# Shaping a minibinder against a transglycosylase SLT domain

The target is a transglycosylase SLT domain-containing protein from Burkholderiales. Its site is mostly helical, with adjoining loops, and the binder is a 64-residue miniprotein. Every structure and verdict here comes from computation, and none from measurement.

Target sequence: MTARRCRPWLLAVWLLGGPAHACWQDAAARYGVNASLLYAIARTESRLDPLARGRTNANGSYDIGLMQINSGWLPTLRRYGIGERQLYDACTNIHIGAWILAQNMRRLGNSWDAVGAYNAADPKKRLAYALKVYRNLPPTVQP

Starting binder: MDDFDDFSEEEQEELFEEFLDPLSEEESSEAIREELKKQYKKIKGKKNVVEFIQKLMDKYLPIQ

Here is the predicted structure of the unmutated complex.
């Protein structure tokens, strides 16, 4: 009976969670952003770990989940019924990350500055972040 | 007076070299890389280097 400690429900959760490709494409289409770019941001932010929790910052905020949504967004997100718990769901997190990126692109243009603004307010840190995201894009595929 | 969050010239050069890496994957990019290095040498250490590199990313590393 040694197999009883295997977590077969983890297999079911994996199957029920669906493929990450579907969430990336759906969020990208919904918010008008590039799906490969969302994926690259998630690789940069959490190495694709939906349960990632960033260290608590000096101001008390922290980053949540697959795309490292900052907890400072929680007051805004609660207006839409989204709390911290929901941000650990990979698909929800991807959708919120896409929504944030889309807002940056409306404000700053469809540009690497808008990508950098996902992580930082300081223009110099935006550039460093944007280069990290670029290096995480899938090779040769730039739709 | 100085902003402690500013990148040093060494950090700016490192960012520029990281920008050039993706361009080296194409055969036609060598002349472009050399021209961009010449342009960078003219502005390195100036206030606008970050904006310069940002504009080059938008031109040569399209998001789409």
């Amino acid at each position: 009976m040694t197999a009883r400690r295997c977590r077969p429900w983890l297999l079911a959760v994996w199957l029920l969670g669906g493929p990450a490709h579907a969430c990336w494409q759906d969020a990208a289409a919904r918010y008008g952003v590039n799906a490969s770019l969302l994926y690259a941001i998630a690789r940069t932010e959490s190495r694709l770990d939906p349960l990632a929790r960033g260290r608590t910052n000096a101001n008390g905020s922290y980053d949540i989940g697959l795309m490292q949504i900052n907890s400072g967004w929680l007051p805004t997100l609660r207006r839409y019924g989204i709390g911290e718990r929901q941000l650990y769901d990979a698909c929800t997190n991807i959708h919120i990350g896409a929504w944030i990126l889309a807002q940056n692109m409306r404000r700053l243009g469809n540009s690497w500055d808008a990508v950098g603004a996902y992580n930082a307010a300081d223009p110099k840190k935006r550039l460093a972040y944007a280069l990290k995201v670029y290096r995480n894009l899938p090779p040769t595929v730039q739709p | 007076m100085d902003d402690f969050d500013d990148f040093s010239e060494e950090e700016q050069e490192e960012l520029f070299e990281e920008f050039l890496d993706p361009l080296s994957e194409e055969e036609s990019s060598e002349a472009i890389r050399e021209e961009l290095k010449k342009q960078y040498k003219k502005i390195k250490g100036k206030k606008n280097v970050v904006e310069f590199i940002q504009k080059l990313m938008d031109k040569y590393l399209p998001i789409q």

Edited residues are always the binder's, and residues numbered above 100 are the target's. Each mutant is built on the best design so far and compared with it.

## 1. Pro22Ile

Q: Pro22, in helix 1, rests against the target's Tyr134. Does Pro22Ile strengthen binding?

A: Yes, predicted binding is much stronger, and the edit is kept. Ile22 touches Arg135 as well as Tyr134. The binder's Glu18 and Glu25 gain salt bridges to Arg135, and Glu18 also meets Leu131. Replacing proline restores a backbone NH, which may help the helix settle against the target.

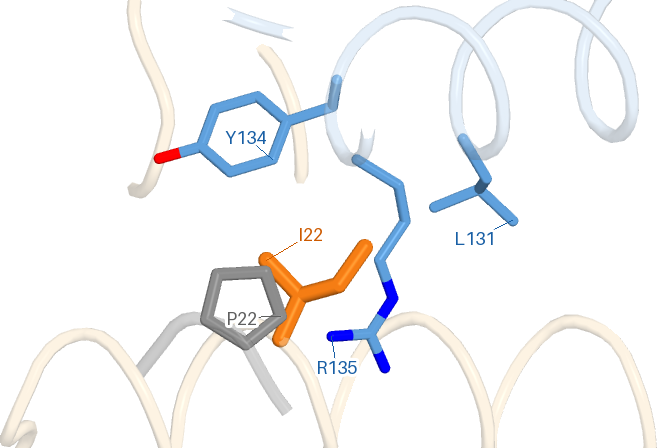
Pro22Ile near Leu131, Tyr134 and Arg135, with the old side chain gray, the new one orange and target residues blue. Only one of the repeated predictions is pictured each time, with dashes for its possible hydrogen bonds; the text follows the consensus of the predictions, so the two can differ.

## 2. Ile63Pro

Q: Ile63, in the tail loop, touches the target's Leu37, Ser111 and Trp112. Would Ile63Pro be preferred?

A: No, the best design so far is predicted to bind far better. Pro63 keeps Ser111 and Trp112 but misses the target's Leu37. That lost nonpolar contact may contribute in this design.

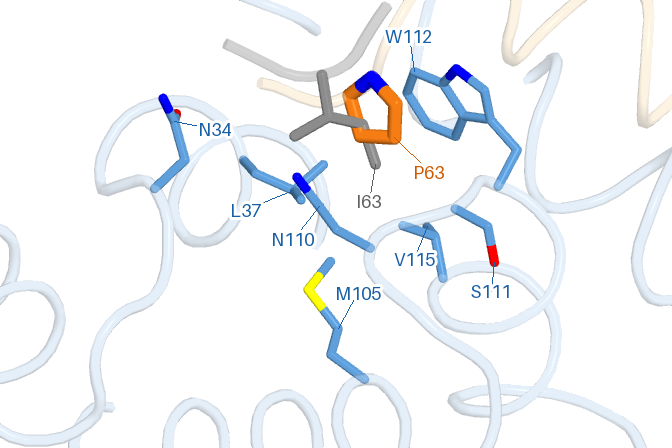
Ile63Pro near the target's Leu37, Ser111 and Trp112.

## 3. Glu18Met + Asp58Asn

Q: Glu18, in helix 1, touches Leu131 and pairs with Arg135. Asp58, in helix 3, touches Ser111 and hydrogen-bonds to the Trp112 backbone. Does binding rise after Glu18Met + Asp58Asn?

A: No, predicted binding falls. Met18 touches Leu131 and Lys132 but has no salt bridge. Asn58 keeps the hydrogen bond and leans on Trp112 instead of Ser111, while the binder's Val50 loses Pro123. The blame cannot be divided between the edits.

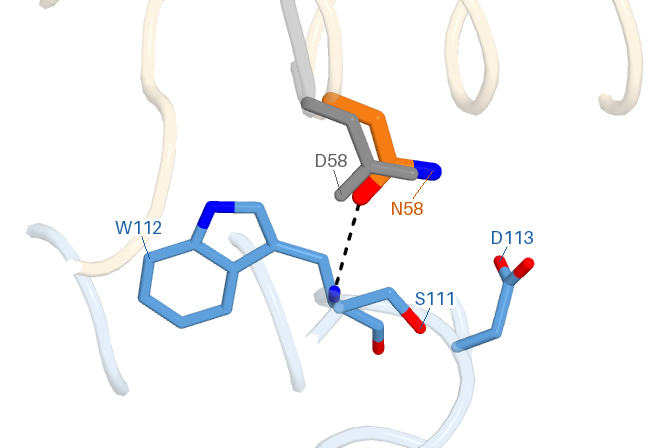
Asp58Asn beside Ser111, Trp112 and Asp113.

## 4. Val50Ile + Met57Phe

Q: In helix 3, Val50 touches Pro123, Lys124 and Leu127, and Met57 touches Trp112, Ala130 and Leu131. Does Val50Ile + Met57Phe weaken or strengthen the grip?

A: It strengthens the modelled grip, and both edits carry forward. Ile50 keeps the same partners, while Phe57 adds Leu127 and Tyr134. Larger nonpolar side chains plausibly fill this hydrophobic surface better, though neither edit is tested alone.

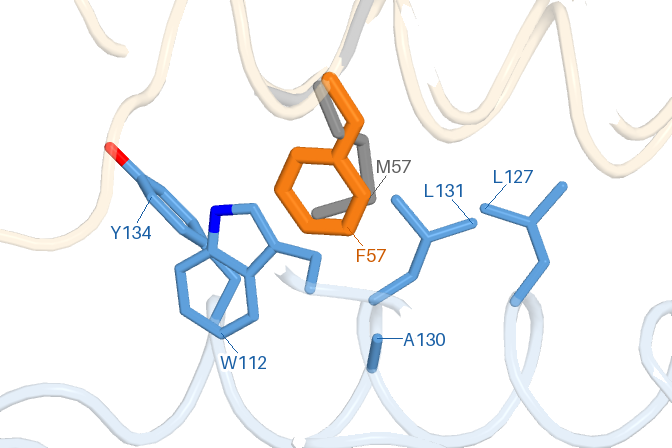
Met57Phe among Trp112, Leu127, Ala130, Leu131 and Tyr134.

## 5. Glu18Met + Ile63Pro

Q: Glu18 meets Leu131 and Arg135, and Ile63 meets the target's Leu37, Ser111 and Trp112. Does Glu18Met + Ile63Pro tend to improve or spoil binding?

A: It tends to spoil predicted binding. Met18 retains only Leu131, Pro63 trades the target's Leu37 for Asn110, and the binder's Phe57 loses Leu127. These losses may add up.

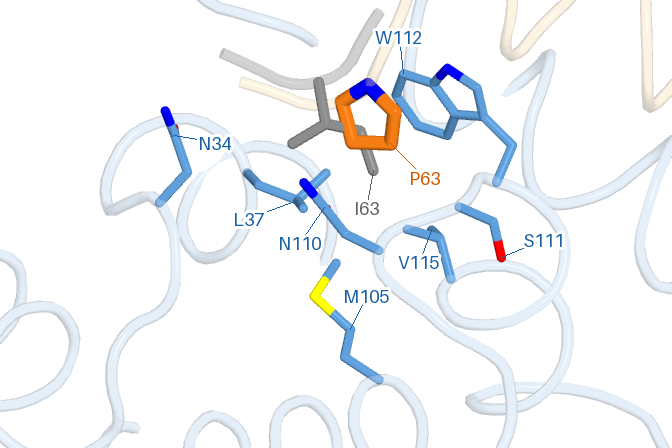
Ile63Pro near the target's Leu37, Asn110, Ser111 and Trp112.

## 6. Glu18Met + Gln54Met

Q: Glu18 touches Leu131 and pairs with Arg135, while Gln54, in helix 3, touches Trp112 and Asp113. Does Glu18Met + Gln54Met strengthen binding?

A: No, predicted binding stays about the same, so neither edit is kept. Met54 adds Arg126 and Leu127, but the salt bridge at 18 goes and Phe57 loses Leu127. Gains and losses may cancel.

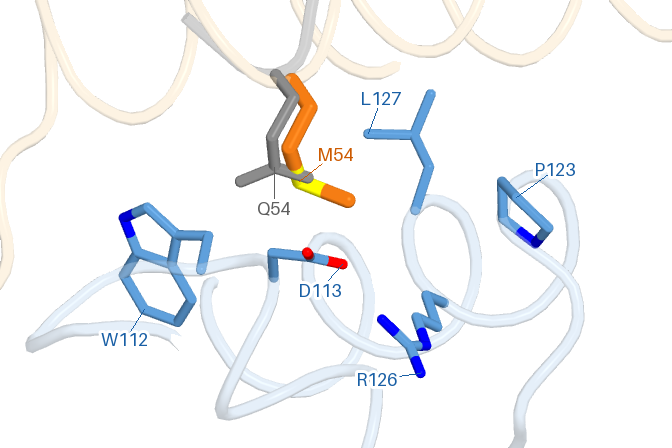
Gln54Met near Trp112, Asp113, Arg126 and Leu127.

## 7. Leu15Phe + Ile22Met

Q: In helix 1, Leu15 lies against Leu127, Ala128 and Leu131, and Ile22 against Tyr134 and Arg135. Would Leu15Phe + Ile22Met be preferred?

A: No, the best design so far is expected to bind far better. Phe15 keeps the same partners, Met22 adds Leu131, and Phe57 loses Leu127. Crowding by the new ring is possible, but the contacts do not explain so large a drop.

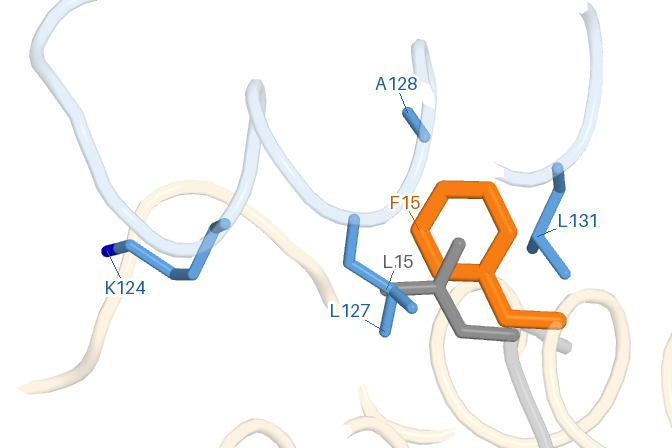
Leu15Phe facing Lys124, Leu127, Ala128 and Leu131.

## 8. Ile22Tyr + Asp58Trp

Q: Ile22 touches Tyr134 and Arg135, and Asp58 touches Ser111 and bonds to the Trp112 backbone. Does binding rise after Ile22Tyr + Asp58Trp?

A: No, predicted binding falls steeply. The mutant cannot be placed reliably on the target, so its contacts are unknown. Either ring may be too bulky, and tryptophan lacks aspartate's hydrogen-bond acceptors.

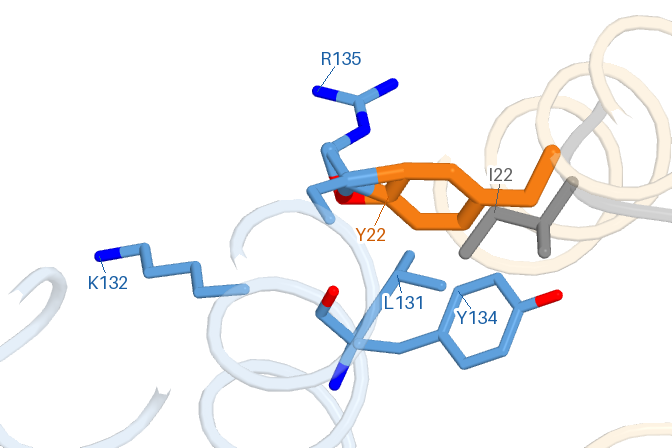
Ile22Tyr with the target's Leu131, Lys132, Tyr134 and Arg135.

## 9. Phe7Glu + Glu25Lys

Q: In helix 1, Phe7 only grazes Lys124, and Glu25 forms a salt bridge with Arg135. Does Phe7Glu + Glu25Lys weaken or strengthen the grip?

A: It strengthens the computed grip, and both edits are kept. Glu7 makes no lasting target contact, and Lys25 puts a positive charge near Arg135, which would normally repel it. The binder's Asp21 now pairs with Arg135, perhaps compensating, but the contacts leave the gain largely unexplained.

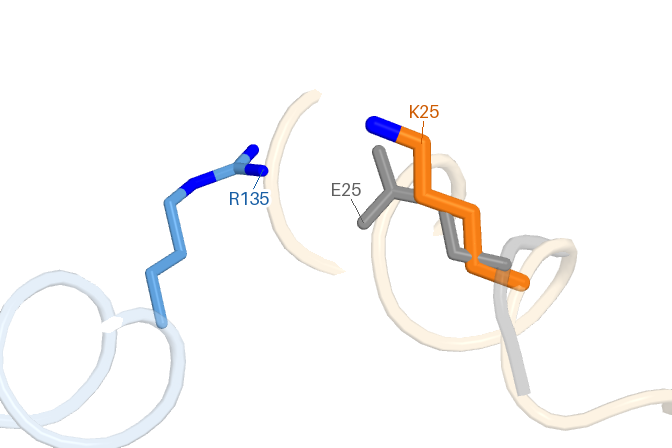
Glu25Lys beside the target's Arg135.

## 10. Glu26Leu + Ile53Met

Q: Glu26, in helix 1, touches and hydrogen-bonds to Tyr134, while Ile53, in helix 3, touches Leu127. Does Glu26Leu + Ile53Met tend to improve or spoil binding?

A: It tends to spoil modelled binding. Met53 keeps Leu127, but Leu26 cannot make the hydrogen bond and hardly reaches Tyr134. Phe57 also loses Tyr134, and Gln54 loses Asp113. A looser hold on the tyrosine is a plausible cause, though either edit could be responsible.

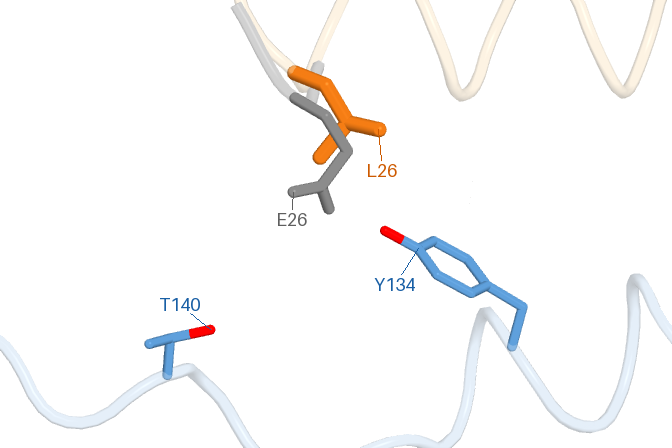
Glu26Leu near Tyr134 and Thr140.

## 11. Glu18Met + Gln54Met

Q: Glu18 still engages Leu131 and Arg135, and Gln54 now touches Asp113 and Leu127. Does Glu18Met + Gln54Met strengthen binding in this design?

A: No, predicted binding is about level, and the pair is set aside. Met18 gives up the salt bridge but adds Lys132, Met54 adds Trp112 and Arg126, and Phe57 loses Leu127. Wider contact need not mean a better fit.

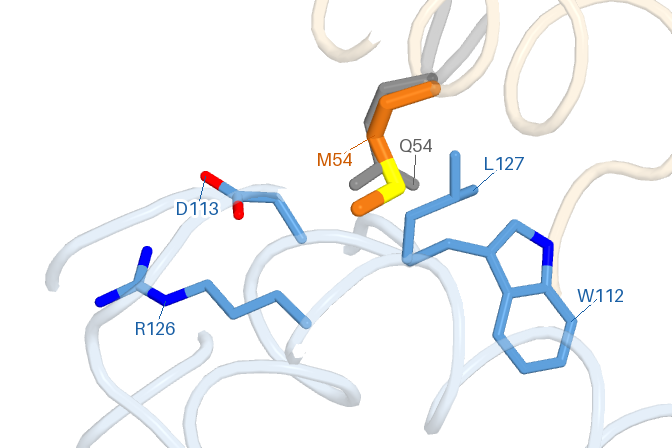
Gln54Met among Trp112, Asp113, Arg126 and Leu127.

## 12. Phe57Tyr

Q: Phe57 sits among Trp112, Leu127, Ala130, Leu131 and Tyr134. Would Phe57Tyr be preferred?

A: No, the best design so far is predicted to bind better. Tyr57 loses Tyr134, and the binder's Asp21 loses its salt bridge to Arg135. The added hydroxyl probably sits poorly in these largely nonpolar surroundings.

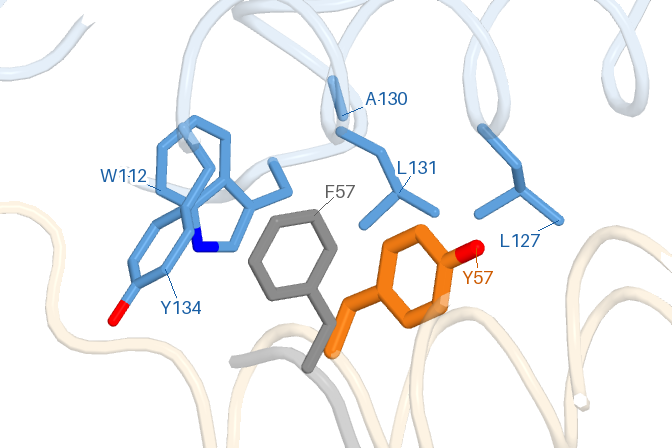
Phe57Tyr among Trp112, Leu127, Ala130, Leu131 and Tyr134.

## 13. Ile63Pro

Q: Ile63 still touches the target's Leu37, Ser111 and Trp112. Does binding rise after Ile63Pro in this design?

A: No, predicted binding stays flat, and isoleucine remains. Pro63 again trades the target's Leu37 for Asn110. Since the same edit was costly in mutant 2, its effect seems to depend on the rest of the binder.

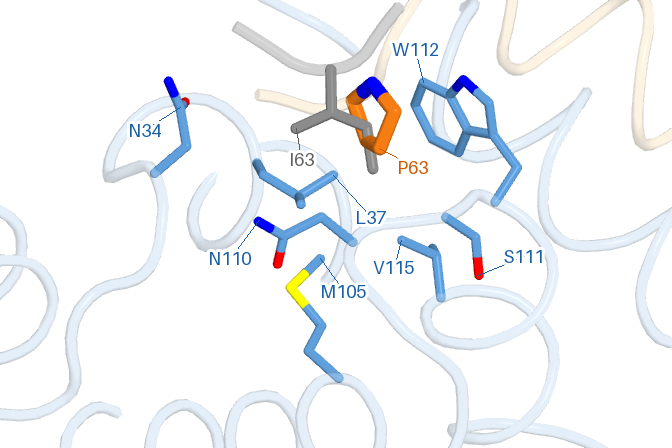
Ile63Pro beside the target's Leu37, Asn110, Ser111 and Trp112.

## 14. Glu18Met

Q: Glu18 lies against Leu131 and Arg135 and pairs with the arginine's charge. Does Glu18Met alone weaken or strengthen the grip?

A: Neither, the modelled grip is essentially unchanged, and glutamate stays. Met18 touches Leu131, Lys132 and Arg135, and the binder's Lys25 is no longer close to Arg135. The salt bridge appears dispensable here, perhaps offset by packing and reduced repulsion.

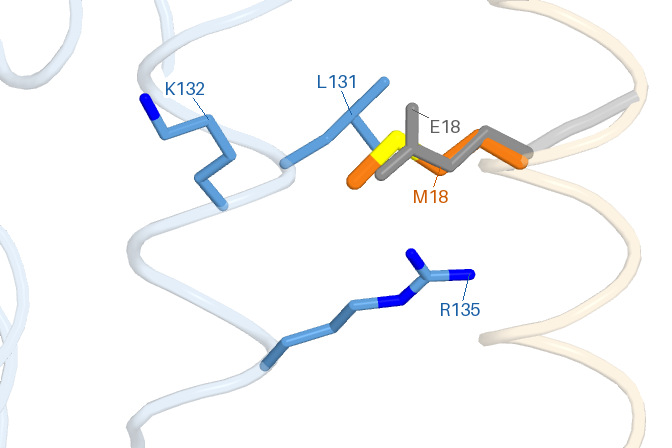
Glu18Met near Leu131, Lys132 and Arg135.

## 15. Ser8Thr + Glu11Leu

Q: In helix 1, Ser8 just brushes Lys124, while Glu11 lies against it and forms a salt bridge. Does Ser8Thr + Glu11Leu tend to improve or spoil binding?

A: In the prediction it seems to do neither, and the edits are dropped. Thr8 has no consistent target contact, and Leu11 still touches Lys124. This peripheral salt bridge probably contributes little.

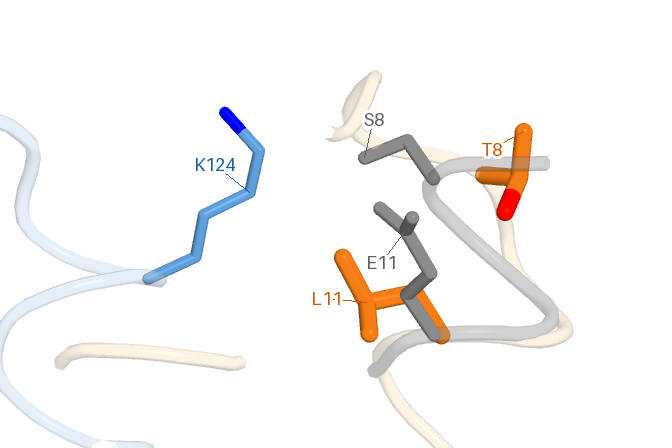
Ser8Thr and Glu11Leu near Lys124.

## 16. Asp58Asn

Q: Asp58 touches Ser111 and hydrogen-bonds to the Trp112 backbone. Does Asp58Asn alone strengthen binding?

A: No, expected binding stays about the same, and aspartate remains. Asn58 keeps both interactions, leans on Trp112 and adds a hydrogen bond to Asp113, while Phe57 loses Leu127. The charge seems unnecessary here, although mutant 3 shows that dropping it together with Glu18's can cost in another design.

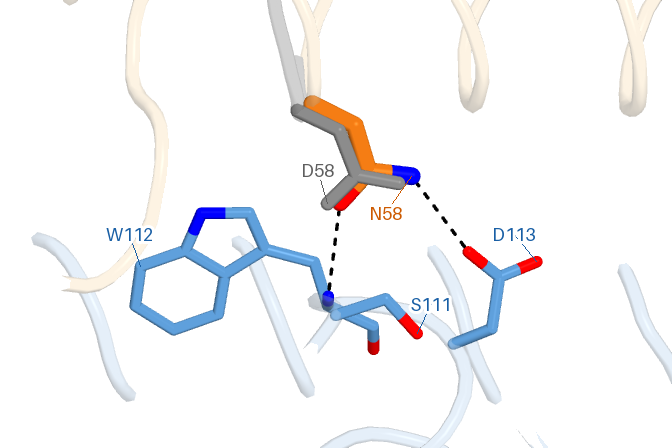
Asp58Asn next to Ser111, Trp112 and Asp113.

## 17. Gln54Lys

Q: Gln54 touches Asp113 and Leu127. Would Gln54Lys be preferred?

A: No, the best design so far is predicted to bind better. Lys54 keeps both partners and forms a salt bridge with Asp113, but Ile50 loses Pro123 and Leu127, and Glu26 no longer lies against Tyr134. The new charge pair may cost more in packing than it repays.

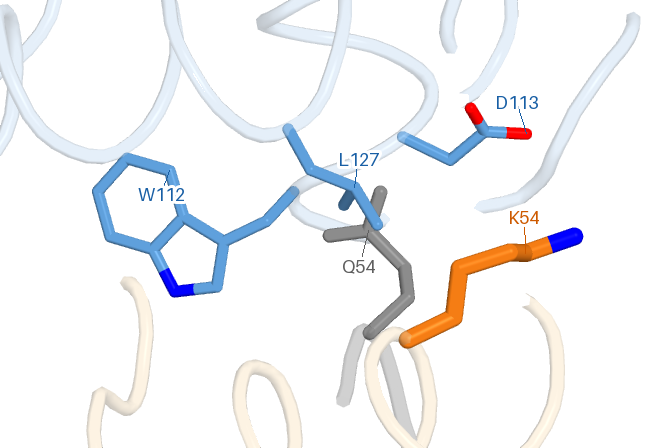
Gln54Lys near Trp112, Asp113 and Leu127.

## The resulting design

The overall best is mutant 9, carrying Phe7Glu + Pro22Ile + Glu25Lys + Val50Ile + Met57Phe. It is predicted to bind far better than the starting binder, with a confidently modelled interface.

Final binder: MDDFDDESEEEQEELFEEFLDILSKEESSEAIREELKKQYKKIKGKKNVIEFIQKLFDKYLPIQ

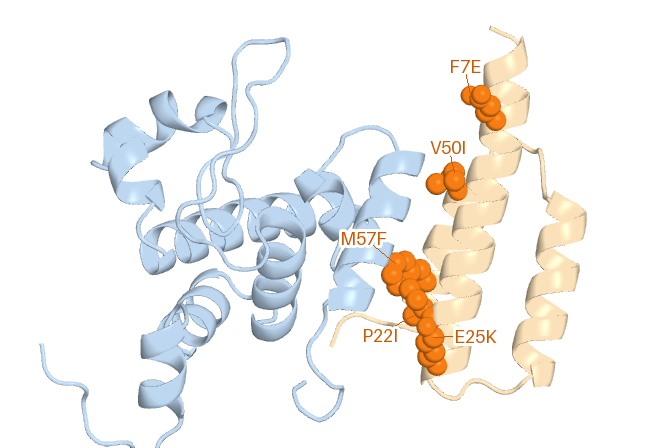
The final complex, with the target pale blue, the binder pale orange and side chains that differ from the start as orange spheres.

## What this target wants

The predictions favor nonpolar cover for the target's Trp112, Leu127, Leu131 and Tyr134. The binder supplies it with Leu15 and Ile22 from helix 1 and Ile50, Ile53 and Phe57 from helix 3. The clearest single-edit evidence is for isoleucine over proline at 22 and phenylalanine over tyrosine at 57. In the tail, isoleucine at 63 is the safer choice, as proline ranges from neutral to very costly.

Around this core, the favored design has an acceptor at 26 for Tyr134, a neutral side chain at 54, and aspartate at 58 for the Trp112 backbone, where asparagine can also serve. The backbone of the binder's Leu61 bonds to Trp112 too. Salt bridges are a weaker guide: those at 11, 18 and 25 can be lost without a predicted penalty in some mutants, while lysine at 54 adds one and fares worse.

The predictions also warn against large aromatics at 15, 22 and 58, and against leucine at 26 with methionine at 53, though all of these are tested only in pairs.